# Side-chain changes in an antibody Fv modelled against a DNA-binding protein

Target, a DNA-binding protein or one domain of it: MSEILTPKEVQKKYDWSYMTWYRKREECLVSPYKDAIVMESQRRCHVKAKRFEEFLEWKSQQIYNEQFGLV

Starting Fv: VH: EVQLVESGGGLVQPGGSLRLSCAASGFTLSRVLIHWVRQAPGKGLEWVASIFPKDSYTSYADSVKGRFTISADTSKNTAYLQMNSLRAEDTAVYYCARSPEIDEDYGYPPNPFVFYYWGQGTLVTVSS VL: DIQMTQSPSSLSASVGDRVTITCRASQSIYNRLAWYQQKPGKAPKLLIYSASTLQSGVPSRFSGSRSGTDFTLTISSLQPEDFATYYCQQTGIDPPTFGQGTKVEIK

Computed backbone of the complex, before any changes:
Amino acid sequence: MSEILTPKEVQKKYDWSYMTWYRKREECLVSPYKDAIVMESQRRCHVKAKRFEEFLEWKSQQIYNEQFGLV
Amino acid sequence: EVQLVESGGGLVQPGGSLRLSCAASGFTLSRVLIHWVRQAPGKGLEWVASIFPKDSYTSYADSVKGRFTISADTSKNTAYLQMNSLRAEDTAVYYCARSPEIDEDYGYPPNPFVFYYWGQGTLVTVSS
Amino acid sequence: DIQMTQSPSSLSASVGDRVTITCRASQSIYNRLAWYQQKPGKAPKLLIYSASTLQSGVPSRFSGSRSGTDFTLTISSLQPEDFATYYCQQTGIDPPTFGQGTKVEIK
């Protein structure tokens, strides 16, 4: 059972501004990990913490691969 | 009524500086992003910079990083674009534009990079 | 950066014609696309955001649609006031980028 976070809890966990959270959410929504972002309504969502951390690790690996030419 | 009014454009030599202003009325800057978007004569639109004063967030296009600085003075309800080391390719009409109001409590707020309101533009000409 | 490719670059049409302008993103942007109208000497005006949502005050003859990374602006019955240049913009991934524009001329 995965921990569920609100957007504000995500911001606190990672020490992110709203704009940093916004950018990460948008990147996540166009990634294979988009299911980390769960719509509760038109205005509310929650975040599956483990899945979102998998997204962040995946994104970090892509940056590493591009920097060293492994893609 | 929401209004944005740009000023500070003019003719400047390469290497020179200008400061553009975007005076806002009908809303407060604290809950929106302000953007600068430019359009070279006869050309398309290019995003230049953004500011969200509440977060102290700024971002810049690669073409202007290190030369331009976006800022805001919320007490004057005005955003600024300080343009240094100007080049001929910076010649353009500069528009300021505004996002929808940002409600940080929503998980899906309106998109801050949709430009709902635009000023009339101010022309910057960089020519020797 | 995400490239936005508009087609056509220009078109001529008669009043009453159905006009279609397309915009292709170089990678997935989901529905994060806006359309703007710009008349000569004026600032751009927002028509559509989120691919298909009409901005308040925009006539219902304008509509937007998405198929994958292909986006379409449709004017169902062209009016004389629709002479303008139209731009798409992706709104999801930094930096925001625009298509090169489509000029619509009335015959």

The starting site comprised a mainly helical surface from Ser17 to Leu29, Lys8 in another helix, and a strand-and-loop region around Arg43. VH CDR-H3 made most of the contacts, flanked by other VH loops at target Met19 and by VL at target Arg23, Glu26 and Glu27.

All structures were models, and all binding effects were computed from them rather than measured. Numbering is sequential along each chain; binder residues carry VH or VL, and unprefixed residues belong to the target. Each variant was made from, and compared with, the best design so far (the incumbent).

## The Met19 and Tyr22 face

Owing to VH p.Tyr57Gln/p.Asn111Tyr, the complex was predicted neither to strengthen nor to weaken appreciably. In CDR-H2, VH Gln57 kept the tyrosine's packing on Met19 and added a hydrogen bond to Ser17. In CDR-H3, VH Tyr111 lost the asparagine's bond to Tyr22, and elsewhere VH Asp55 lost its bonds to the target backbone. Gains and losses may have cancelled, and the starting design remained the incumbent.

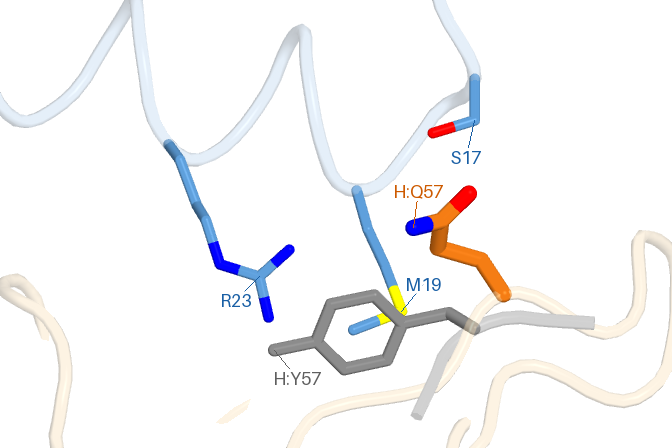
VH p.Tyr57Gln beside Ser17, Met19 and Arg23, with the old side chain gray, the new one orange and target residues blue. Throughout, dashed lines are the polar contacts of just the one model drawn; the text goes by what most predictions agree on, which may be fewer bonds.

The VH p.Leu33Val change in CDR-H1 was neutral for predicted binding and was not kept. Both side chains packed on Met19, suggesting that the smaller hydrophobic group sufficed there.

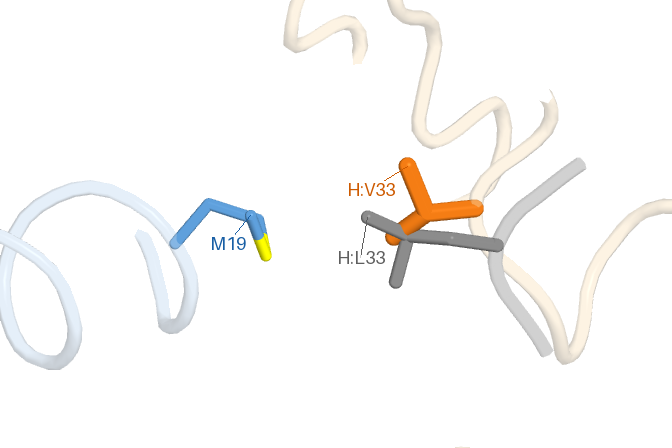
VH p.Leu33Val beside Met19.

## CDR-H3 between the helix and Arg43

The VH p.Tyr108Ser/p.Phe113Pro variant was predicted to bind about as well as the incumbent, which stood. VH Tyr108 had lain against Arg25, Leu29, Ile37, Met39 and Cys45, whereas serine only hydrogen-bonded to Arg25. VH Pro113 grazed Tyr22, where phenylalanine had packed on both Met19 and Tyr22. The contacts did not explain why these losses cost so little.

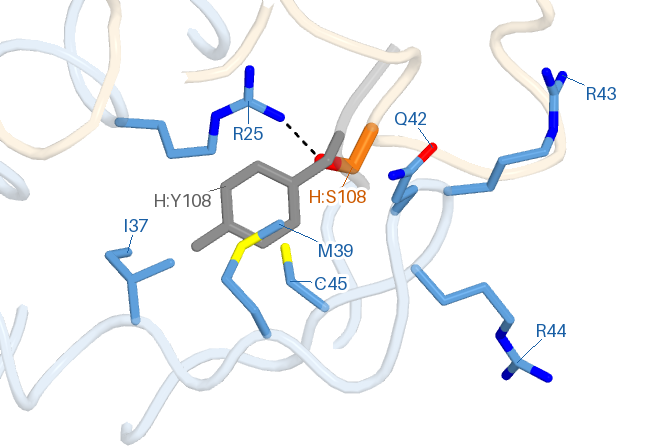
VH p.Tyr108Ser among Arg25, Ile37, Met39, Arg43 and Cys45.

Owing to VH p.Pro112Leu, the modelled complex strengthened, and this variant became the incumbent. Proline had packed on Tyr22; leucine also reached Met19 and formed a backbone hydrogen bond to Tyr22. Proline has no amide hydrogen to donate, so the freed backbone may have mattered more than the added packing.

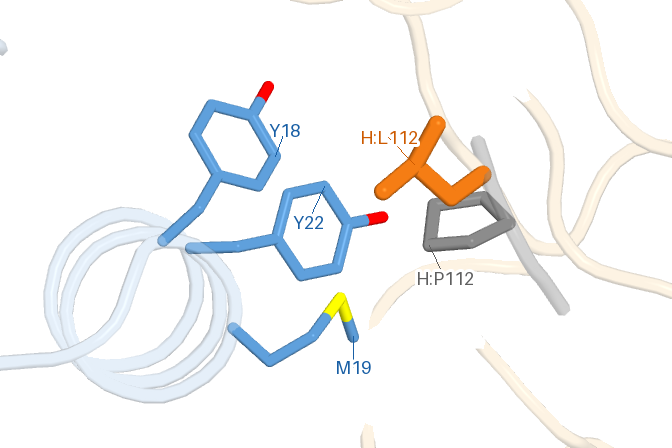
VH p.Pro112Leu beside Tyr18, Met19 and Tyr22.

The VH p.Tyr108Gly/p.Pro110Gly change helped predicted binding and was carried forward. VH Tyr108, by then resting on Met39, Gln42 and Arg43, gave way to a glycine whose backbone bonded to Arg25. VH residue 110 made only glancing contacts before and after, but VH Gly107 gained backbone bonds to Tyr18, Trp21 and Arg25. Added flexibility plausibly let the main chain settle against the target, although neither change was tested alone.

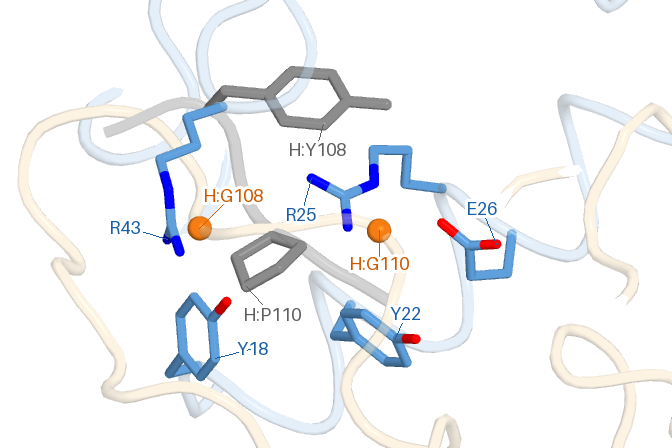
VH p.Tyr108Gly/p.Pro110Gly near Tyr18, Tyr22, Arg25, Glu26 and Arg43, with the old binder laid onto the new pose.

The variant combining VH p.Asp55Glu/p.Tyr106Glu/p.Pro109Arg with VL p.Ser50Leu was predicted to bind more tightly than the incumbent and replaced it. The longer VH Glu55 kept its bonds to the Tyr18 and Met19 backbone and extended its packing to Ser17 and Tyr18. VH Glu106 traded packing on Arg44 for a salt bridge with Arg43, a natural partner for a carboxylate. VH Arg109 packed on Arg43, as proline had, despite their like charges. VL residue 50 had no stable contact in either form. No single change could be credited.

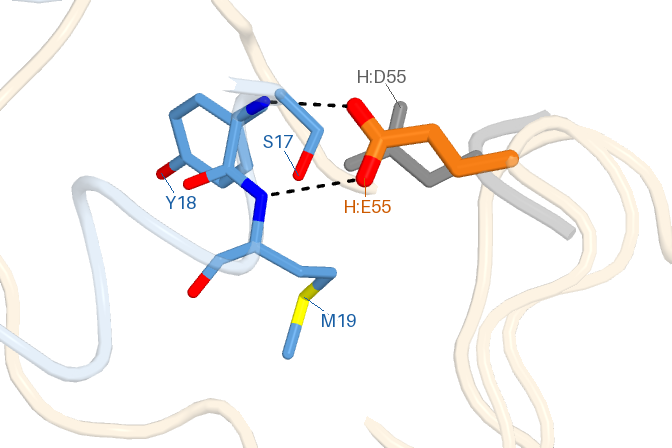
VH p.Asp55Glu beside Ser17, Tyr18 and Met19.

## Around Tyr22 and Arg23

With VH p.Leu112Asn, the modelled complex stayed about as strong, and leucine was retained. Asparagine gave up Met19 and bonded to Tyr18, while preserving both the packing and the backbone bond at Tyr22. This suggested that those shared contacts counted for more than hydrophobicity.

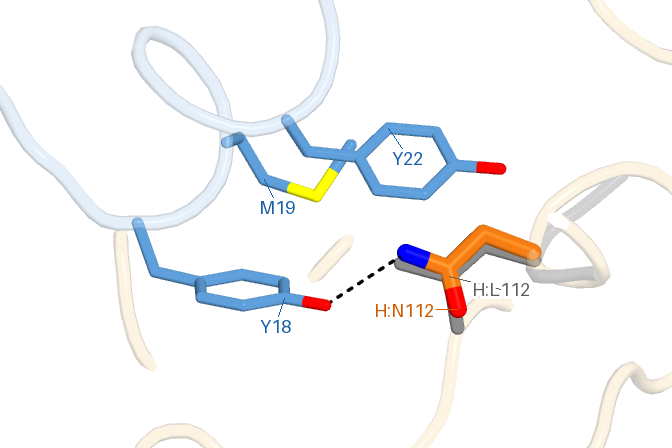
VH p.Leu112Asn beside Tyr18, Met19 and Tyr22.

The VH p.Tyr57Val change was neutral for predicted binding and was set aside. Tyrosine had packed on Met19 and hydrogen-bonded to Arg23, while the short valine reached neither consistently. Those contacts appeared dispensable.

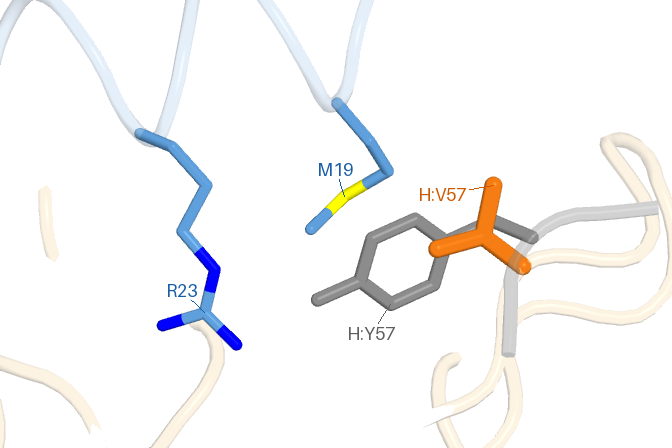
VH p.Tyr57Val near Met19 and Arg23.

The VL p.Asp94Thr variant in CDR-L3 was computed to bind much like the incumbent and was not adopted. The uncharged threonine lost the aspartate's packing and salt bridge with Arg23. The ion pair may have contributed little, as is common when water competes for the charges.

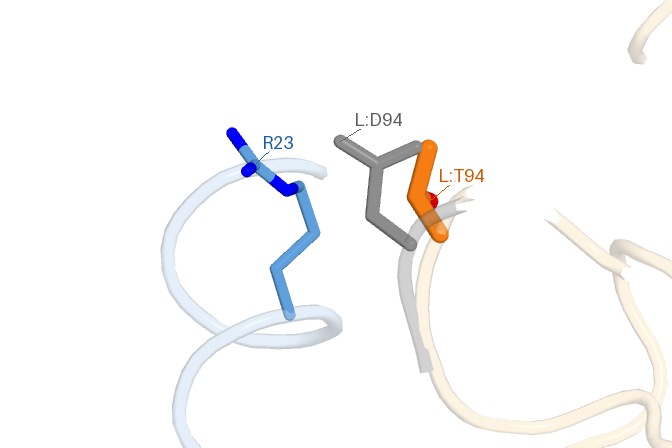
VL p.Asp94Thr near Arg23.

Owing to VH p.Leu112Pro together with VL p.Ile93Pro, the predicted complex weakened, and the incumbent stood. VH Pro112 still packed on Met19 and Tyr22 but lacked the backbone bond to Tyr22, consistent with the earlier results there. VL Pro93 also lost the isoleucine's packing on Glu27 and Val30, so either proline could have contributed.

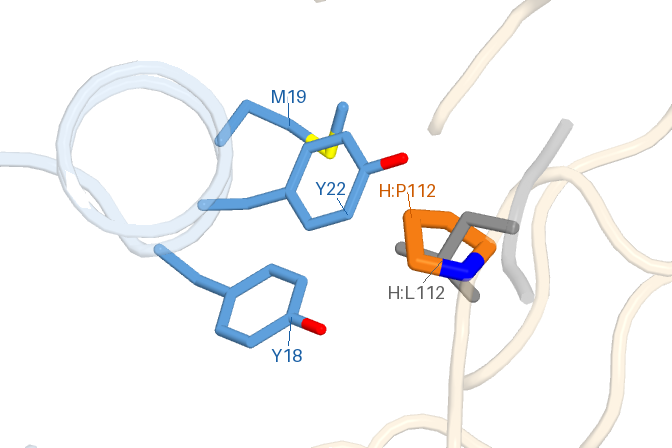
VH p.Leu112Pro beside Tyr18, Met19 and Tyr22.

The VH p.Asn111Asp change helped predicted binding and yielded a new incumbent. Aspartate itself only brushed Tyr22, to which the asparagine's backbone had bonded. However, VH Gly110 gained a backbone bond to Tyr22, VH Glu106 gained one to Tyr18, and VH Phe113 regained Met19. The benefit was probably indirect, arising from the loop's shape.

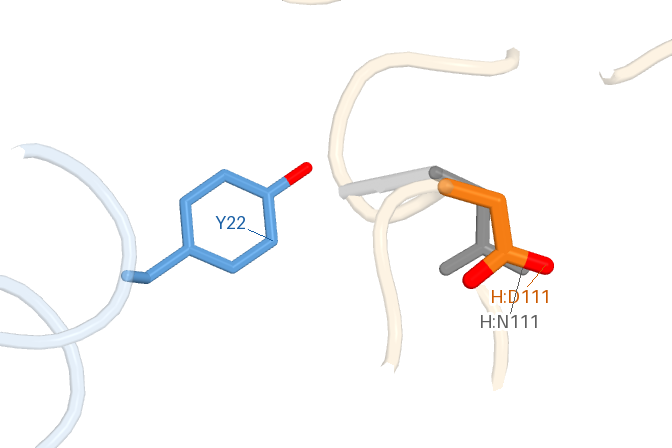
VH p.Asn111Asp beside Tyr22.

## The Gln42 edge and the CDR3 loops

The framework variant VL p.Tyr49Ser was predicted to bind about as tightly as the incumbent and was not kept. Tyrosine had only skimmed Gln42 and serine made no lasting contact, so there was apparently little to lose.

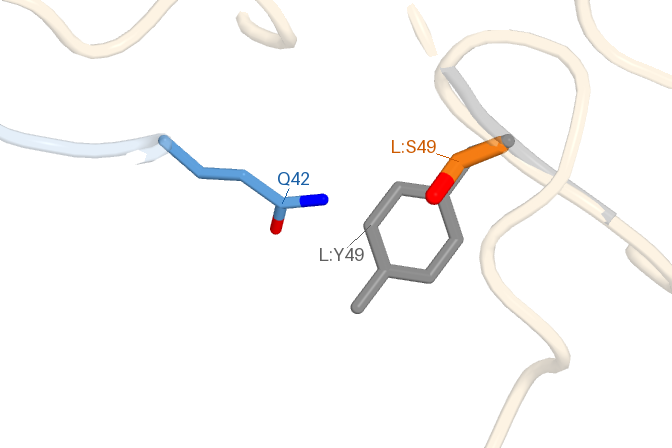
VL p.Tyr49Ser near Gln42.

Owing to VH p.Asp111Gly/p.Phe113Ser, the modelled complex weakened, and the pair was discarded. VH residue 111 remained marginal to Tyr22, while serine forfeited the phenylalanine's packing on Met19, Tyr22 and Arg23. Backbone bonds from CDR-H3 to Tyr18, Trp21 and Tyr22 also disappeared. Because an earlier variant had tolerated losing VH Phe113, disturbance of the remodelled loop may have mattered as much as the missing ring.

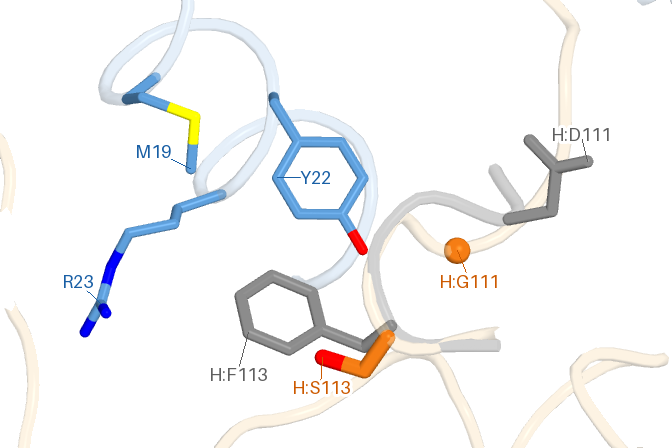
VH p.Asp111Gly/p.Phe113Ser near Met19, Tyr22 and Arg23.

The VL p.Asp94Glu change was neutral for computed binding, and aspartate stayed. Glutamate preserved the salt bridge with Arg23, though not the packing. As with threonine, the position seemed permissive.

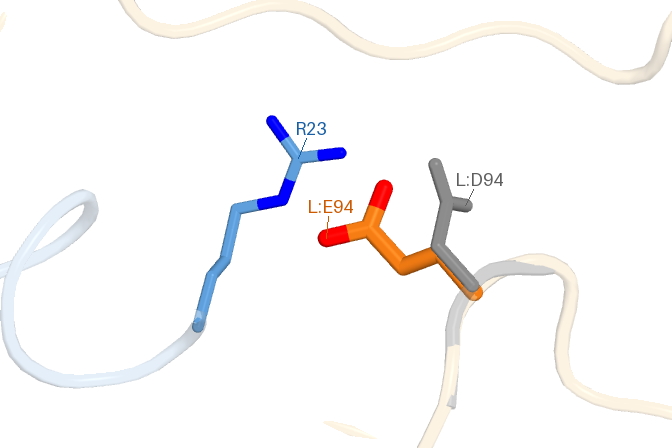
VL p.Asp94Glu beside Arg23.

## Arg25 and Tyr18

The variant carrying VH p.Arg109Pro and VL p.Arg32Lys was predicted to bind far more weakly than the incumbent and was dropped. VH Arg109 had packed on Arg43 and shared a main-chain hydrogen bond with it. Proline lost both and lay against Tyr18, Tyr22 and Arg25, while neighbouring backbone bonds to Tyr18 and Trp21 vanished. In CDR-L1, VL Lys32 kept the arginine's salt bridge with Glu26. Proline had served at VH 109 in earlier incumbents, so it may have been ill-suited specifically to the remodelled loop, although its effect was not isolated.

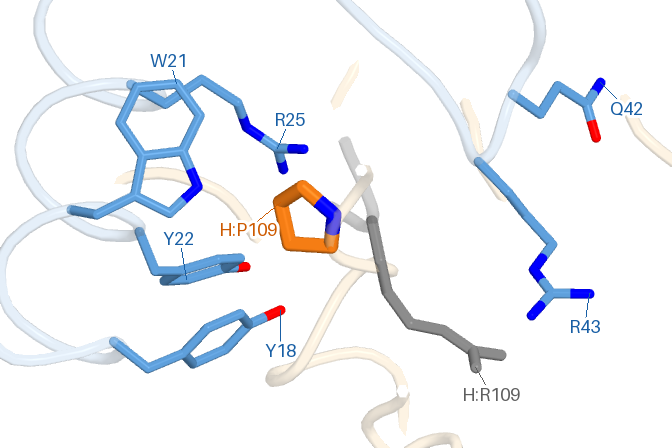
VH p.Arg109Pro among Tyr18, Trp21, Tyr22, Arg25, Gln42 and Arg43.

With VH p.Glu104Leu, the complex was predicted to hold much as before, and the incumbent stood. Both side chains packed on Tyr18, suggesting that the contact needed aliphatic carbon rather than charge.

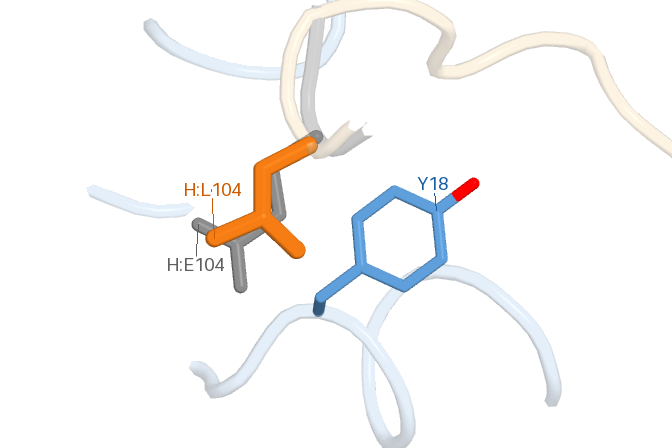
VH p.Glu104Leu beside Tyr18.

## The resulting interface

The best design carried VH p.Asp55Glu/p.Tyr106Glu/p.Tyr108Gly/p.Pro109Arg/p.Pro110Gly/p.Asn111Asp/p.Pro112Leu and VL p.Ser50Leu. Its interface was modelled with confidence, and it was predicted to bind far better than the starting Fv.

Final Fv: VH: EVQLVESGGGLVQPGGSLRLSCAASGFTLSRVLIHWVRQAPGKGLEWVASIFPKESYTSYADSVKGRFTISADTSKNTAYLQMNSLRAEDTAVYYCARSPEIDEDEGGRGDLFVFYYWGQGTLVTVSS VL: DIQMTQSPSSLSASVGDRVTITCRASQSIYNRLAWYQQKPGKAPKLLIYLASTLQSGVPSRFSGSRSGTDFTLTISSLQPEDFATYYCQQTGIDPPTFGQGTKVEIK

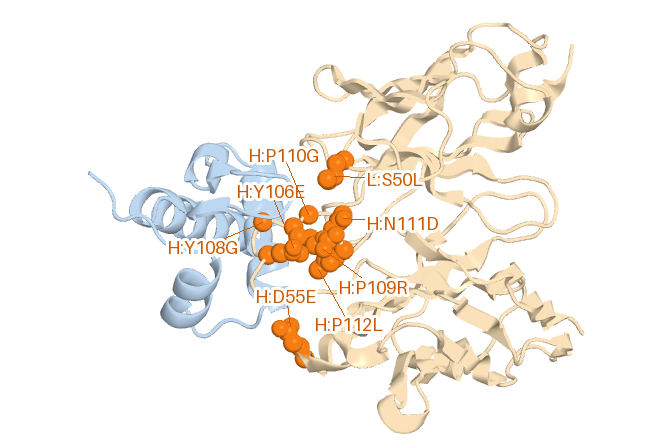
The whole final complex, with the target pale blue, the binder pale orange and side chains that differ from the start as orange spheres.

Overall, the predictions favored a CDR-H3 whose main chain could hydrogen-bond to target Tyr18, Trp21, Tyr22, Arg25 and Arg43. That arrangement came with glycines at VH 107, 108 and 110, aspartate at VH 111, and leucine or asparagine at VH 112. The favored design also surrounded Met19 and Tyr22 with hydrophobic side chains, including VH Phe113. It placed carboxylates at VH 55, against the Tyr18 and Met19 backbone, and at VH 106, against Arg43, although these two and VH Arg109 were introduced only as a group.

VH 33, 57 and 104 and VL 49 and 94 tolerated the replacements tried. The predictions argued against returning proline to VH 109 or 112, placing it at VL 93, or stripping the side chains at VH 111 and 113, with the caveat that each was observed within a pair of changes.